# Substitutions in a nanobody against ferrous iron transport protein A

The surface that this nanobody covered on bacterial ferrous iron transport protein A combined a helical patch with a neighboring stretch of β-strands. The helices presented leucines and a phenylalanine bordered by acidic residues, while the strands offered backbone groups for hydrogen bonding. None of these binders was made or assayed, so structures and outcomes alike are computed predictions.

Target sequence: MRNLTHGKLNTEYIIKAVETNDKELKEFLFTLGCYEGETVTIISILAENYVIAVKDARYSIDKDLAEVISI

Starting nanobody: QVQLQESGGGLVQPGGSLRLSCAASGSGGPPPRMGWYRQPPGKQREWVATILIKGYTAYADSVKGRFAISRDNAKNTVYLQMNDLKPEDTAVYYCNAKDGNVDSWGQGTQVTVSS

Folding the sequences together gives this model.
Amino acid sequence: MRNLTHGKLNTEYIIKAVETNDKELKEFLFTLGCYEGETVTIISILAENYVIAVKDARYSIDKDLAEVISI
Amino acid sequence: QVQLQESGGGLVQPGGSLRLSCAASGSGGPPPRMGWYRQPPGKQREWVATILIKGYTAYADSVKGRFAISRDNAKNTVYLQMNDLKPEDTAVYYCNAKDGNVDSWGQGTQVTVSS
């Protein structure tokens, strides 16, 4: 199974799952639009932070957050 | 319910750095979610960065690579290291803590970036 950190730049992926039992983490990612069925694109990587585009907005998330997003 | 106290704001030249601190008190432990928001002059409050109790971080695109959020759970304190400051970063910066449905806000600290 691969997660967002295995993705290619500027390639659109569909989120298969958010792989965590941490309710707070799941709720936070949901507020960004990061949930099953939604599309995500990696725009750039800066010092192990992933700039992502989700629902026409851009966020910089750390590697540990990116690792819980299954693609 | 949780009292938040910001510090570290001030006047700085473009390209300079500031470190904001936010101490949380009045809770039984470190809040699950802490973060920073800012309100530029004449504009609505906007999200800057979030850090979760386990150390996960996320940033608004406008501050990526320049700002770093961190926390010290033993001190119940969150920090915002702001580097390469620009006039556009001028705002009142607010600390936020979220525990379930309860949001707590600090009084804000002014950051002014001007030559």

Numbering runs sequentially along each chain rather than following an antibody scheme. In the starting model, the binder's CDR2 laid Thr50, Leu52, Tyr56 and Ala58 across the patch formed by target Leu25, Phe28, Ile61 and Leu65. Binder Thr57 and Tyr59 hydrogen-bonded to target Asp62 and Ser60, respectively, and Arg33 in CDR1 formed a salt bridge with target Glu24.

Each design was built from and compared with the baseline, meaning the best design up to that point. All substitutions were in the binder.

## Design 1: Y59F

Against the starting nanobody, Y59F was predicted to bind better. Binder Tyr59 in CDR2 had rested against target Ser60 and shared a backbone-to-backbone hydrogen bond with it. Phenylalanine, which lacks the hydroxyl, kept the bond and lost the packing. That suggested the hydroxyl was dispensable, although the contacts did not explain the gain. This design became the baseline.

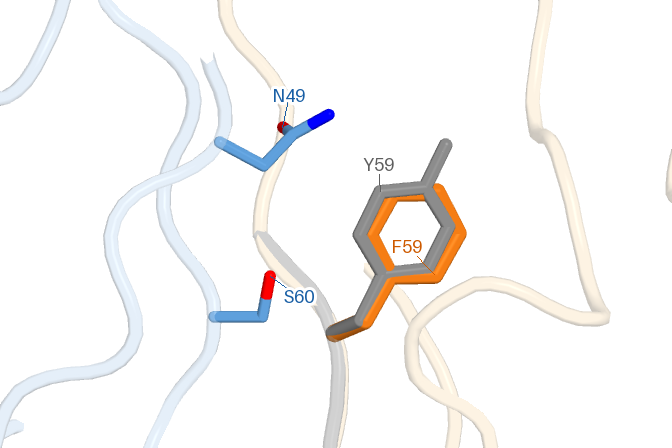
Y59F near target Asn49 and Ser60, with the old side chain in gray, the new one in orange and target residues in blue. In every panel, a dashed line is a polar contact in that particular model; only those that persist from model to model count as bonds in the text.

## Design 2: R33Y and Y56S

Applied to the baseline, R33Y and Y56S were predicted to strongly disfavor binding. Binder Arg33 had paired with target Glu24 and touched Phe28, while binder Tyr56 had covered target Leu25, Asp64 and Leu65. The variant could not be placed reliably on the target. Losing either the positive charge or the broad ring at position 56 could have been responsible, and neither substitution was kept.

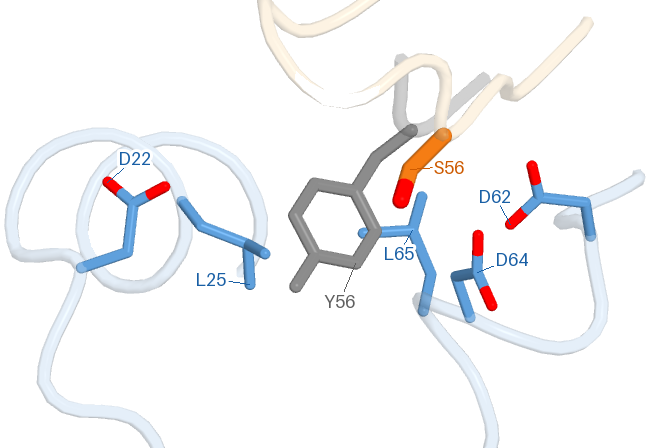
The Y56S substitution with target Asp22, Leu25, Asp62, Asp64 and Leu65.

## Design 3: R33E and L52K

With R33E and L52K engineered in, the nanobody was expected to be a far looser partner. No trustworthy arrangement of the complex emerged, but the old contacts suggested two problems. Glutamate at position 33 would face target Glu24 with a like charge, and lysine would bring a charge to where binder Leu52 had nestled against the nonpolar target Leu25 and Phe28. The baseline stood.

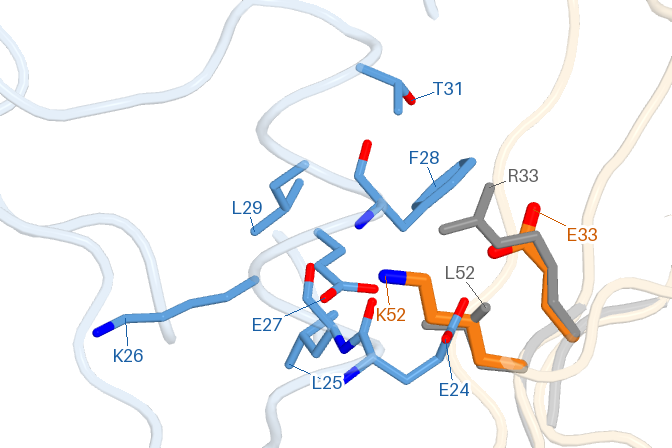
L52K and R33E, laid onto the earlier design's pose, near target residues including Glu24, Leu25, Glu27 and Phe28.

## Design 4: T57Y and F59W

Compared with the baseline, T57Y with F59W came out far worse in the prediction. Both CDR2 positions had bonded to the target backbone, at Asp62 and Ser60, and the side chain of binder Thr57 had also hydrogen-bonded to Asp62. The variant's position was too uncertain to read contacts from. Bulky rings may have disturbed this close approach of the backbones, though the blame could not be divided. Both were dropped.

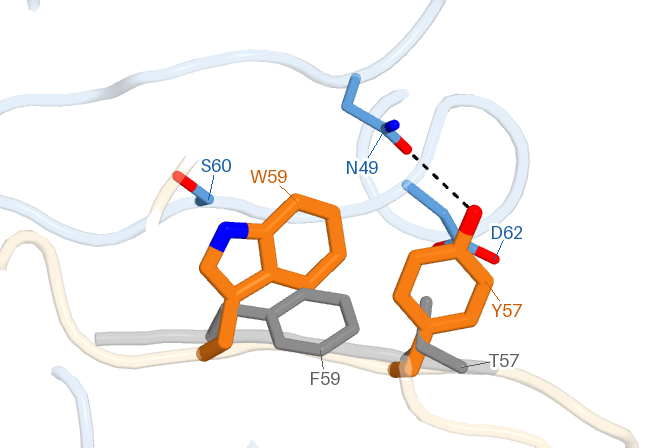
T57Y and F59W beside target Asn49, Ser60 and Asp62.

## Design 5: T50N

Introduced into the baseline, T50N was computed to weigh heavily against binding. Binder Thr50 in CDR2 had touched target Phe28, and the asparagine variant found no dependable fit. Threonine can offer a methyl group to an aromatic ring, whereas asparagine brings a longer, polar side chain that probably suited this spot poorly. Thr50 stayed.

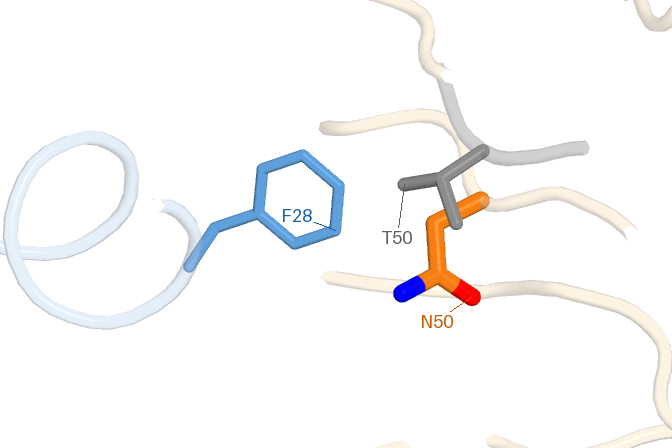
T50N next to target Phe28.

## Design 6: A58V

Once given A58V, the nanobody was predicted to hold the target much more loosely. Binder Ala58 in CDR2 had sat against target Phe28 and Ile61. Valine kept those neighbors and also reached target Tyr59, so the contacts alone did not explain the loss. Its branched side chain may have crowded the interface in this setting. The baseline kept alanine.

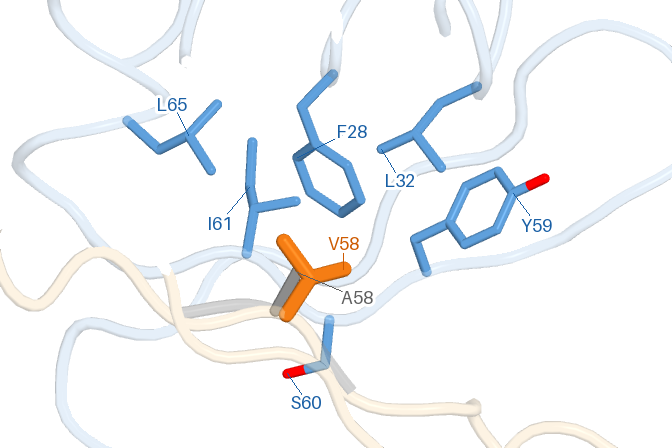
A58V among target Phe28, Leu32, Tyr59, Ser60, Ile61 and Leu65.

## Design 7: T57L

Set against the baseline, T57L gave far worse predicted binding. Binder Thr57 had engaged target Asp62 through both backbone and side chain, and with leucine the complex was no longer modelled with confidence. Leucine is larger and has no hydroxyl, so this single change suggested a need for a compact polar group beside the aspartate. It was not retained.

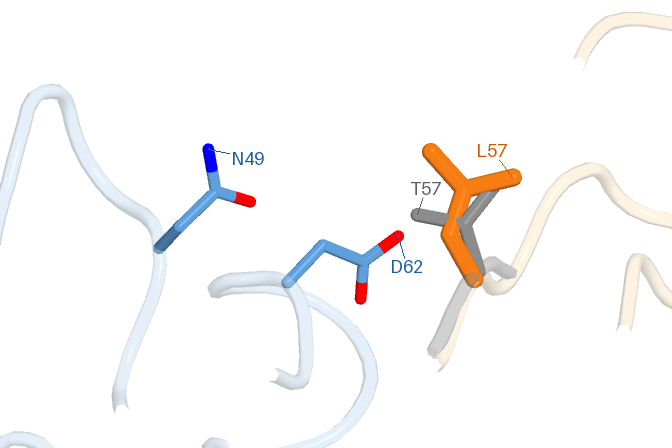
T57L with target Asn49 and Asp62.

## Design 8: Y56H and F59Y

Applied together, Y56H and F59Y sharply disfavored binding in the model. Binder His56 still met target Leu25, Asp64 and Leu65, and the restored Tyr59 kept its backbone bond to target Ser60, so the contacts revealed no cause. F59Y undid the gain of design 1, and the smaller, more polar histidine may also have covered the leucines less well. Neither was carried forward.

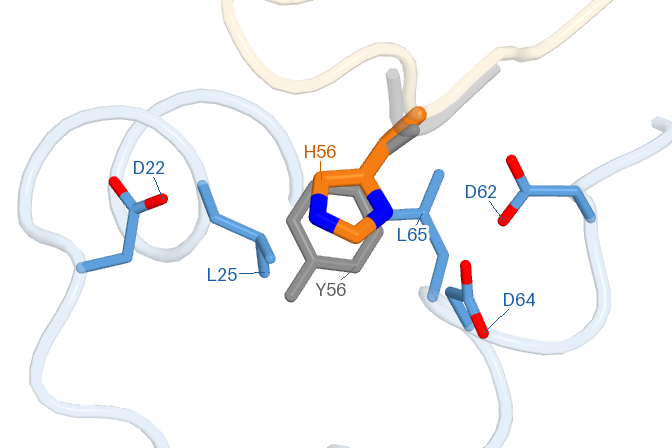
The Y56H substitution near target Asp22, Leu25, Asp62, Asp64 and Leu65.

## Design 9: T57E

With T57E built in, the target was expected to find the nanobody a much weaker partner. The variant had no reliable binding geometry. Glutamate would replace the hydroxyl that had bonded to target Asp62 with a negative charge, making repulsion a plausible cause, and its length may also have hurt. The binder kept Thr57.

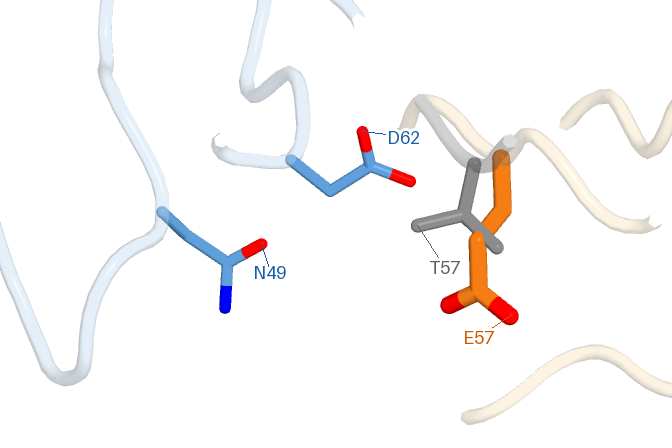
T57E beside target Asn49 and Asp62.

## Design 10: F59A

Relative to the baseline, F59A was predicted to bind better. Binder Ala59 made the same backbone bond to target Ser60 as phenylalanine had. Such a bond needs no large side chain, which could explain why the ring was expendable, though not why removing it helped. The Ala59 design became the baseline.

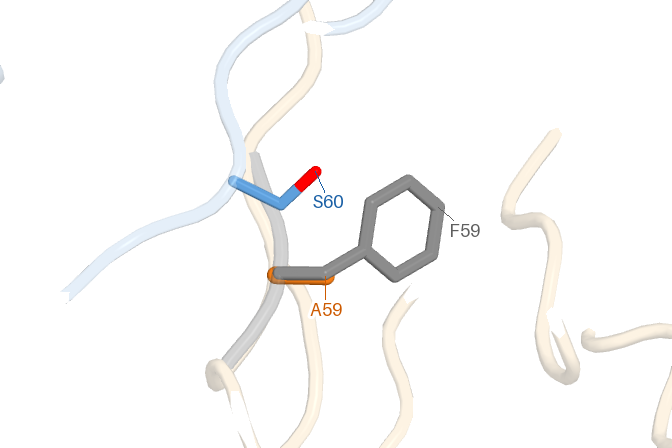
F59A next to target Ser60.

## Design 11: R33A

On the new baseline, R33A was computed to strongly disfavor binding. Binder Arg33 had lain against target Glu24 and Phe28 and formed a salt bridge with the glutamate. Alanine made no consistent contact with the target. The arginine's charge, its reach or both apparently mattered here, and it was retained.

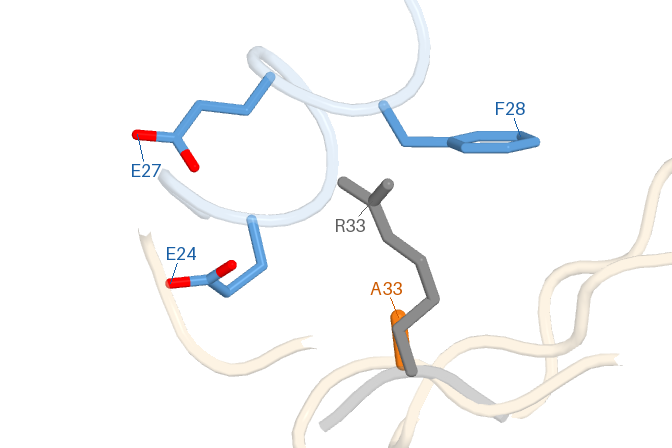
R33A with target Glu24, Glu27 and Phe28.

## Design 12: L52F and A58V

Carrying L52F and A58V, the nanobody was predicted to be a tighter partner. Binder Phe52 kept leucine's contacts with target Leu25 and Phe28 and extended to Glu24. Binder Val58 added target Tyr59 to its neighbors Phe28 and Ile61.

The surrounding interface also changed. Binder Trp47 in the framework now touched target Phe28, binder Tyr56 reached target Val68, and Gly100 in CDR3 made a backbone hydrogen bond to target Glu24. Meanwhile, binder Arg33 lost its packing and salt bridge with Glu24, and binder Thr50 parted from target Phe28.

Valine had fared badly alone in design 6, so the larger ring may have reseated the binder in a way that accommodated it. However, position 59 had also changed since then, and L52F was not tried alone. Both substitutions entered the baseline, with the credit belonging to the pair.

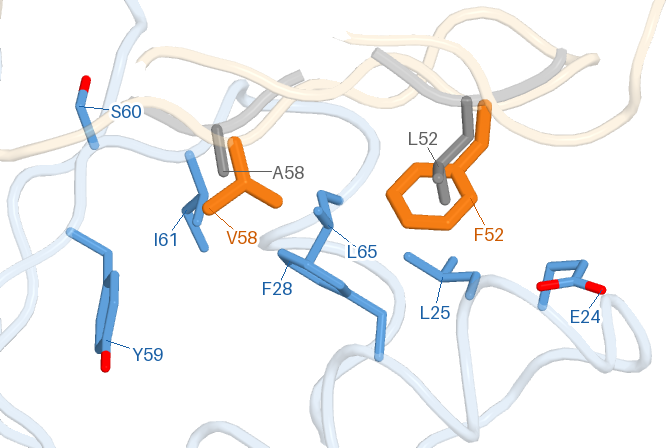
A58V and L52F among target residues including Glu24, Leu25, Phe28, Tyr59 and Ile61.

## Design 13: T57N

Against this baseline, T57N was about equivalent in predicted binding. Binder Asn57 preserved the backbone hydrogen bonds with target Asp62 and also leaned against that residue. Asparagine is compact, polar and uncharged, which may have set it apart from leucine, glutamate and tyrosine. The setting differed too, since Thr57 no longer made its side-chain bond in this baseline. Threonine stayed.

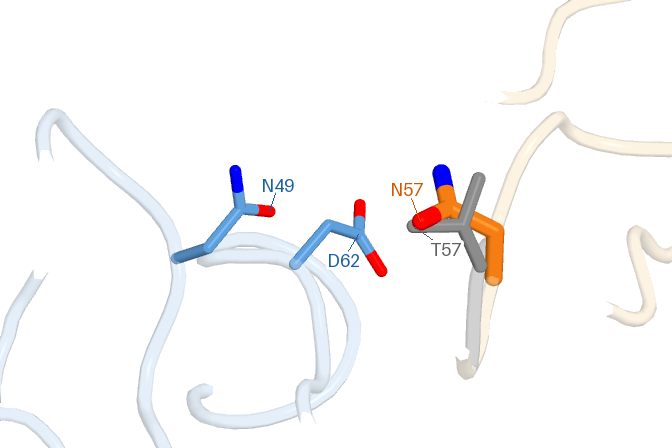
T57N near target Asn49 and Asp62.

## Design 14: F52I

Applied to the baseline, F52I was predicted to impair binding severely. Binder Phe52 had spanned target Glu24, Leu25 and Phe28, whereas isoleucine reached only Phe28. The contact of binder Trp47 with Phe28 and the bond from binder Gly100 to Glu24 disappeared. Older interactions of binder Arg33, Thr50 and Thr57 returned, including the salt bridge, without making up the difference. Shape and reach therefore seemed to matter beyond hydrophobicity, and Phe52 remained.

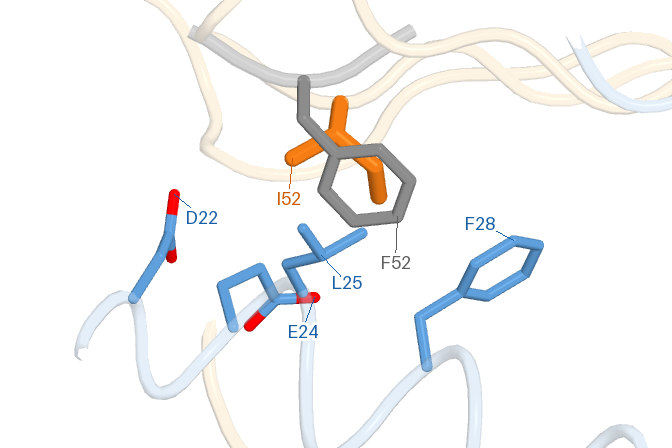
F52I with target Asp22, Glu24, Leu25 and Phe28.

## Design 15: Y56S and V58A

With Y56S and V58A installed, the nanobody was expected to be a looser partner. Binder Ser56 kept target Leu65 but lost Leu25, Asp64 and Val68. Binder Ala58 kept target Phe28 but lost Tyr59 and Ile61. Among other shifts, framework Lys64 lost touch with target Leu46. Both smaller side chains covered less of the nonpolar patch, a likely reason for the decline, and the baseline was unchanged.

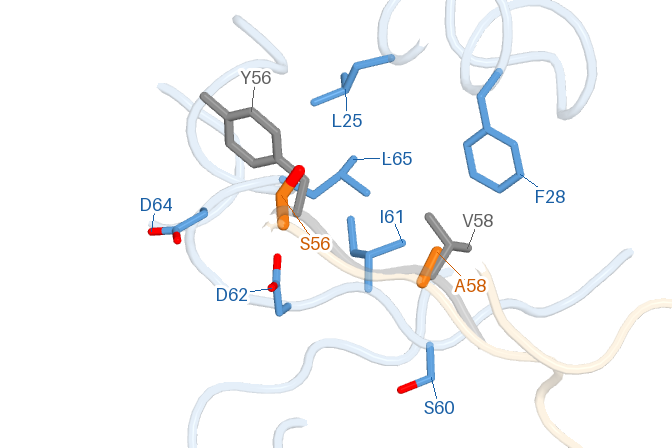
Y56S and V58A near target residues including Leu25, Phe28, Ile61, Asp64 and Leu65.

## Design 16: R33Q

Compared with the baseline, R33Q was computed to bind about equally well. By now binder Arg33 touched only target Phe28, and glutamine merely grazed Phe28 and Glu24. The bond from binder Gly100 was lost, while binder Thr50 and Thr57 gained packing with target Phe28 and Asp62, respectively. With the salt bridge already absent, the charge probably mattered less than in design 11, although glutamine also retains more length than alanine. Arg33 was kept.

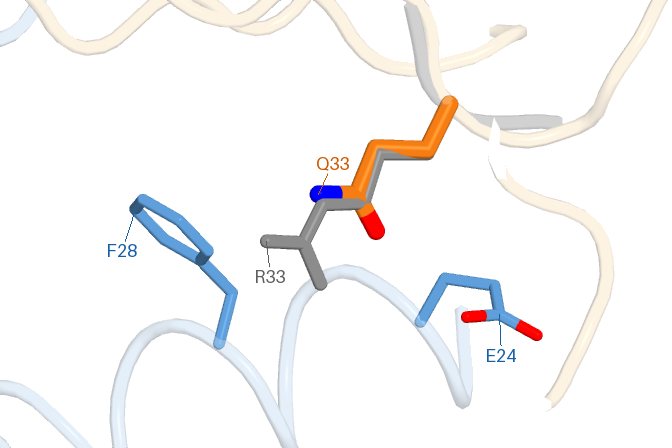
R33Q beside target Glu24 and Phe28.

## Design 17: Y56S

Applied alone, Y56S was predicted to disfavor binding. Serine again held target Leu65 while giving up Leu25, Asp64 and Val68. Binder Val58 lost target Tyr59, although binder Thr57 regained its side-chain bond to target Asp62. Removing the ring was thus enough for a decline like that of design 15, probably through lost coverage, which left valine's own contribution uncertain. Tyr56 stayed.

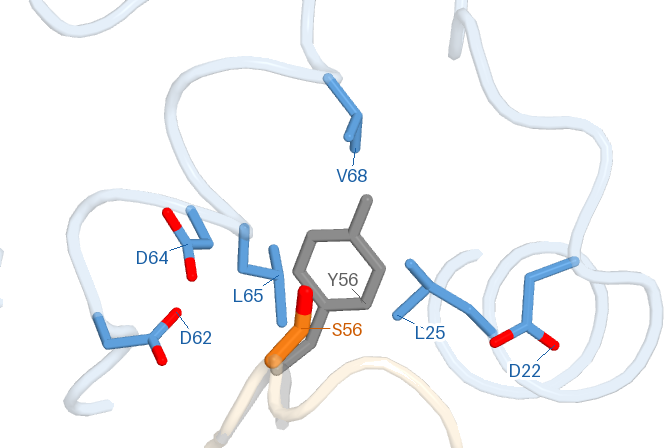
Y56S among target Asp22, Leu25, Asp62, Asp64, Leu65 and Val68.

## Design 18: F52Y and Y56D

With F52Y and Y56D engineered in, the target was expected to find the nanobody a far looser partner. No convincing complex was obtained. Tyrosine would add a hydroxyl where binder Phe52 had met target Glu24, Leu25 and Phe28. Aspartate would remove the ring at position 56 and put a negative charge near target Asp64. Either could have hurt, and neither was adopted.

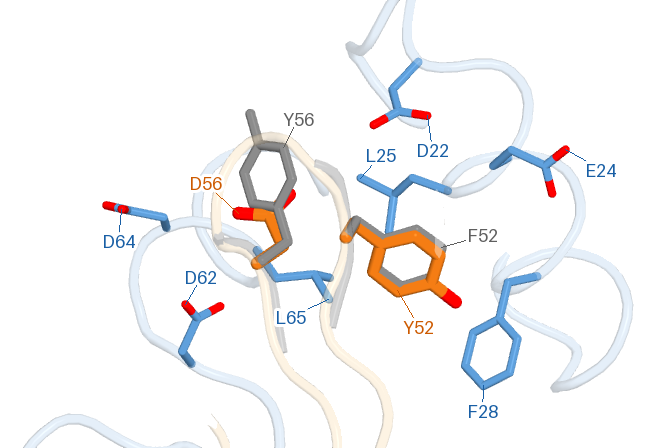
F52Y and Y56D, laid onto the earlier design's pose, near target residues including Glu24, Leu25, Phe28, Asp64 and Leu65.

## The resulting nanobody

The best design overall was design 12, which differed from the start by L52F, A58V and Y59A, the last reached by way of phenylalanine. It was predicted to bind far better than the starting nanobody, and its interface was modelled with confidence.

Final sequence: QVQLQESGGGLVQPGGSLRLSCAASGSGGPPPRMGWYRQPPGKQREWVATIFIKGYTVAADSVKGRFAISRDNAKNTVYLQMNDLKPEDTAVYYCNAKDGNVDSWGQGTQVTVSS

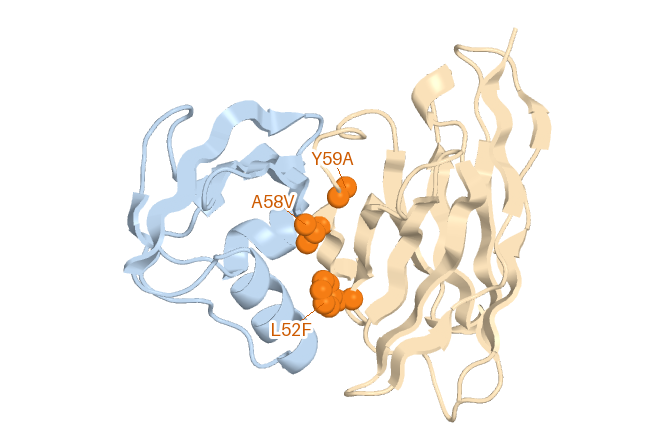
The whole final complex, with the target in pale blue, the binder in pale orange and the side chains that differ from the start as orange spheres.

## What this target wants from a binder

The predictions favored an interface carried by CDR2, with broad coverage of target Leu25, Phe28 and Leu65. Phenylalanine at binder position 52 and tyrosine at 56 served best, while isoleucine at 52 or serine at 56 lowered predicted binding. Valine at 58 was favorable only in the company of Phe52 and Ala59, so these are best treated as a set.

Along the target strand, the models favored backbone hydrogen bonds to Ser60 and Asp62 from residues with modest side chains. That meant alanine at binder position 59 and a compact, neutral polar residue, threonine or asparagine, at 57. Binder position 33 did well with arginine and accepted glutamine once the salt bridge was gone. Framework Trp47 and CDR3 Gly100 added contacts, but neither was varied.

The predictions argued against bulky or acidic residues at position 57 and, in the settings tried, against asparagine at 50 and alanine at 33. Less certainly, because the evidence came from paired substitutions, they also discouraged placing a charge on the nonpolar patch or an acid opposite target Glu24 or Asp64.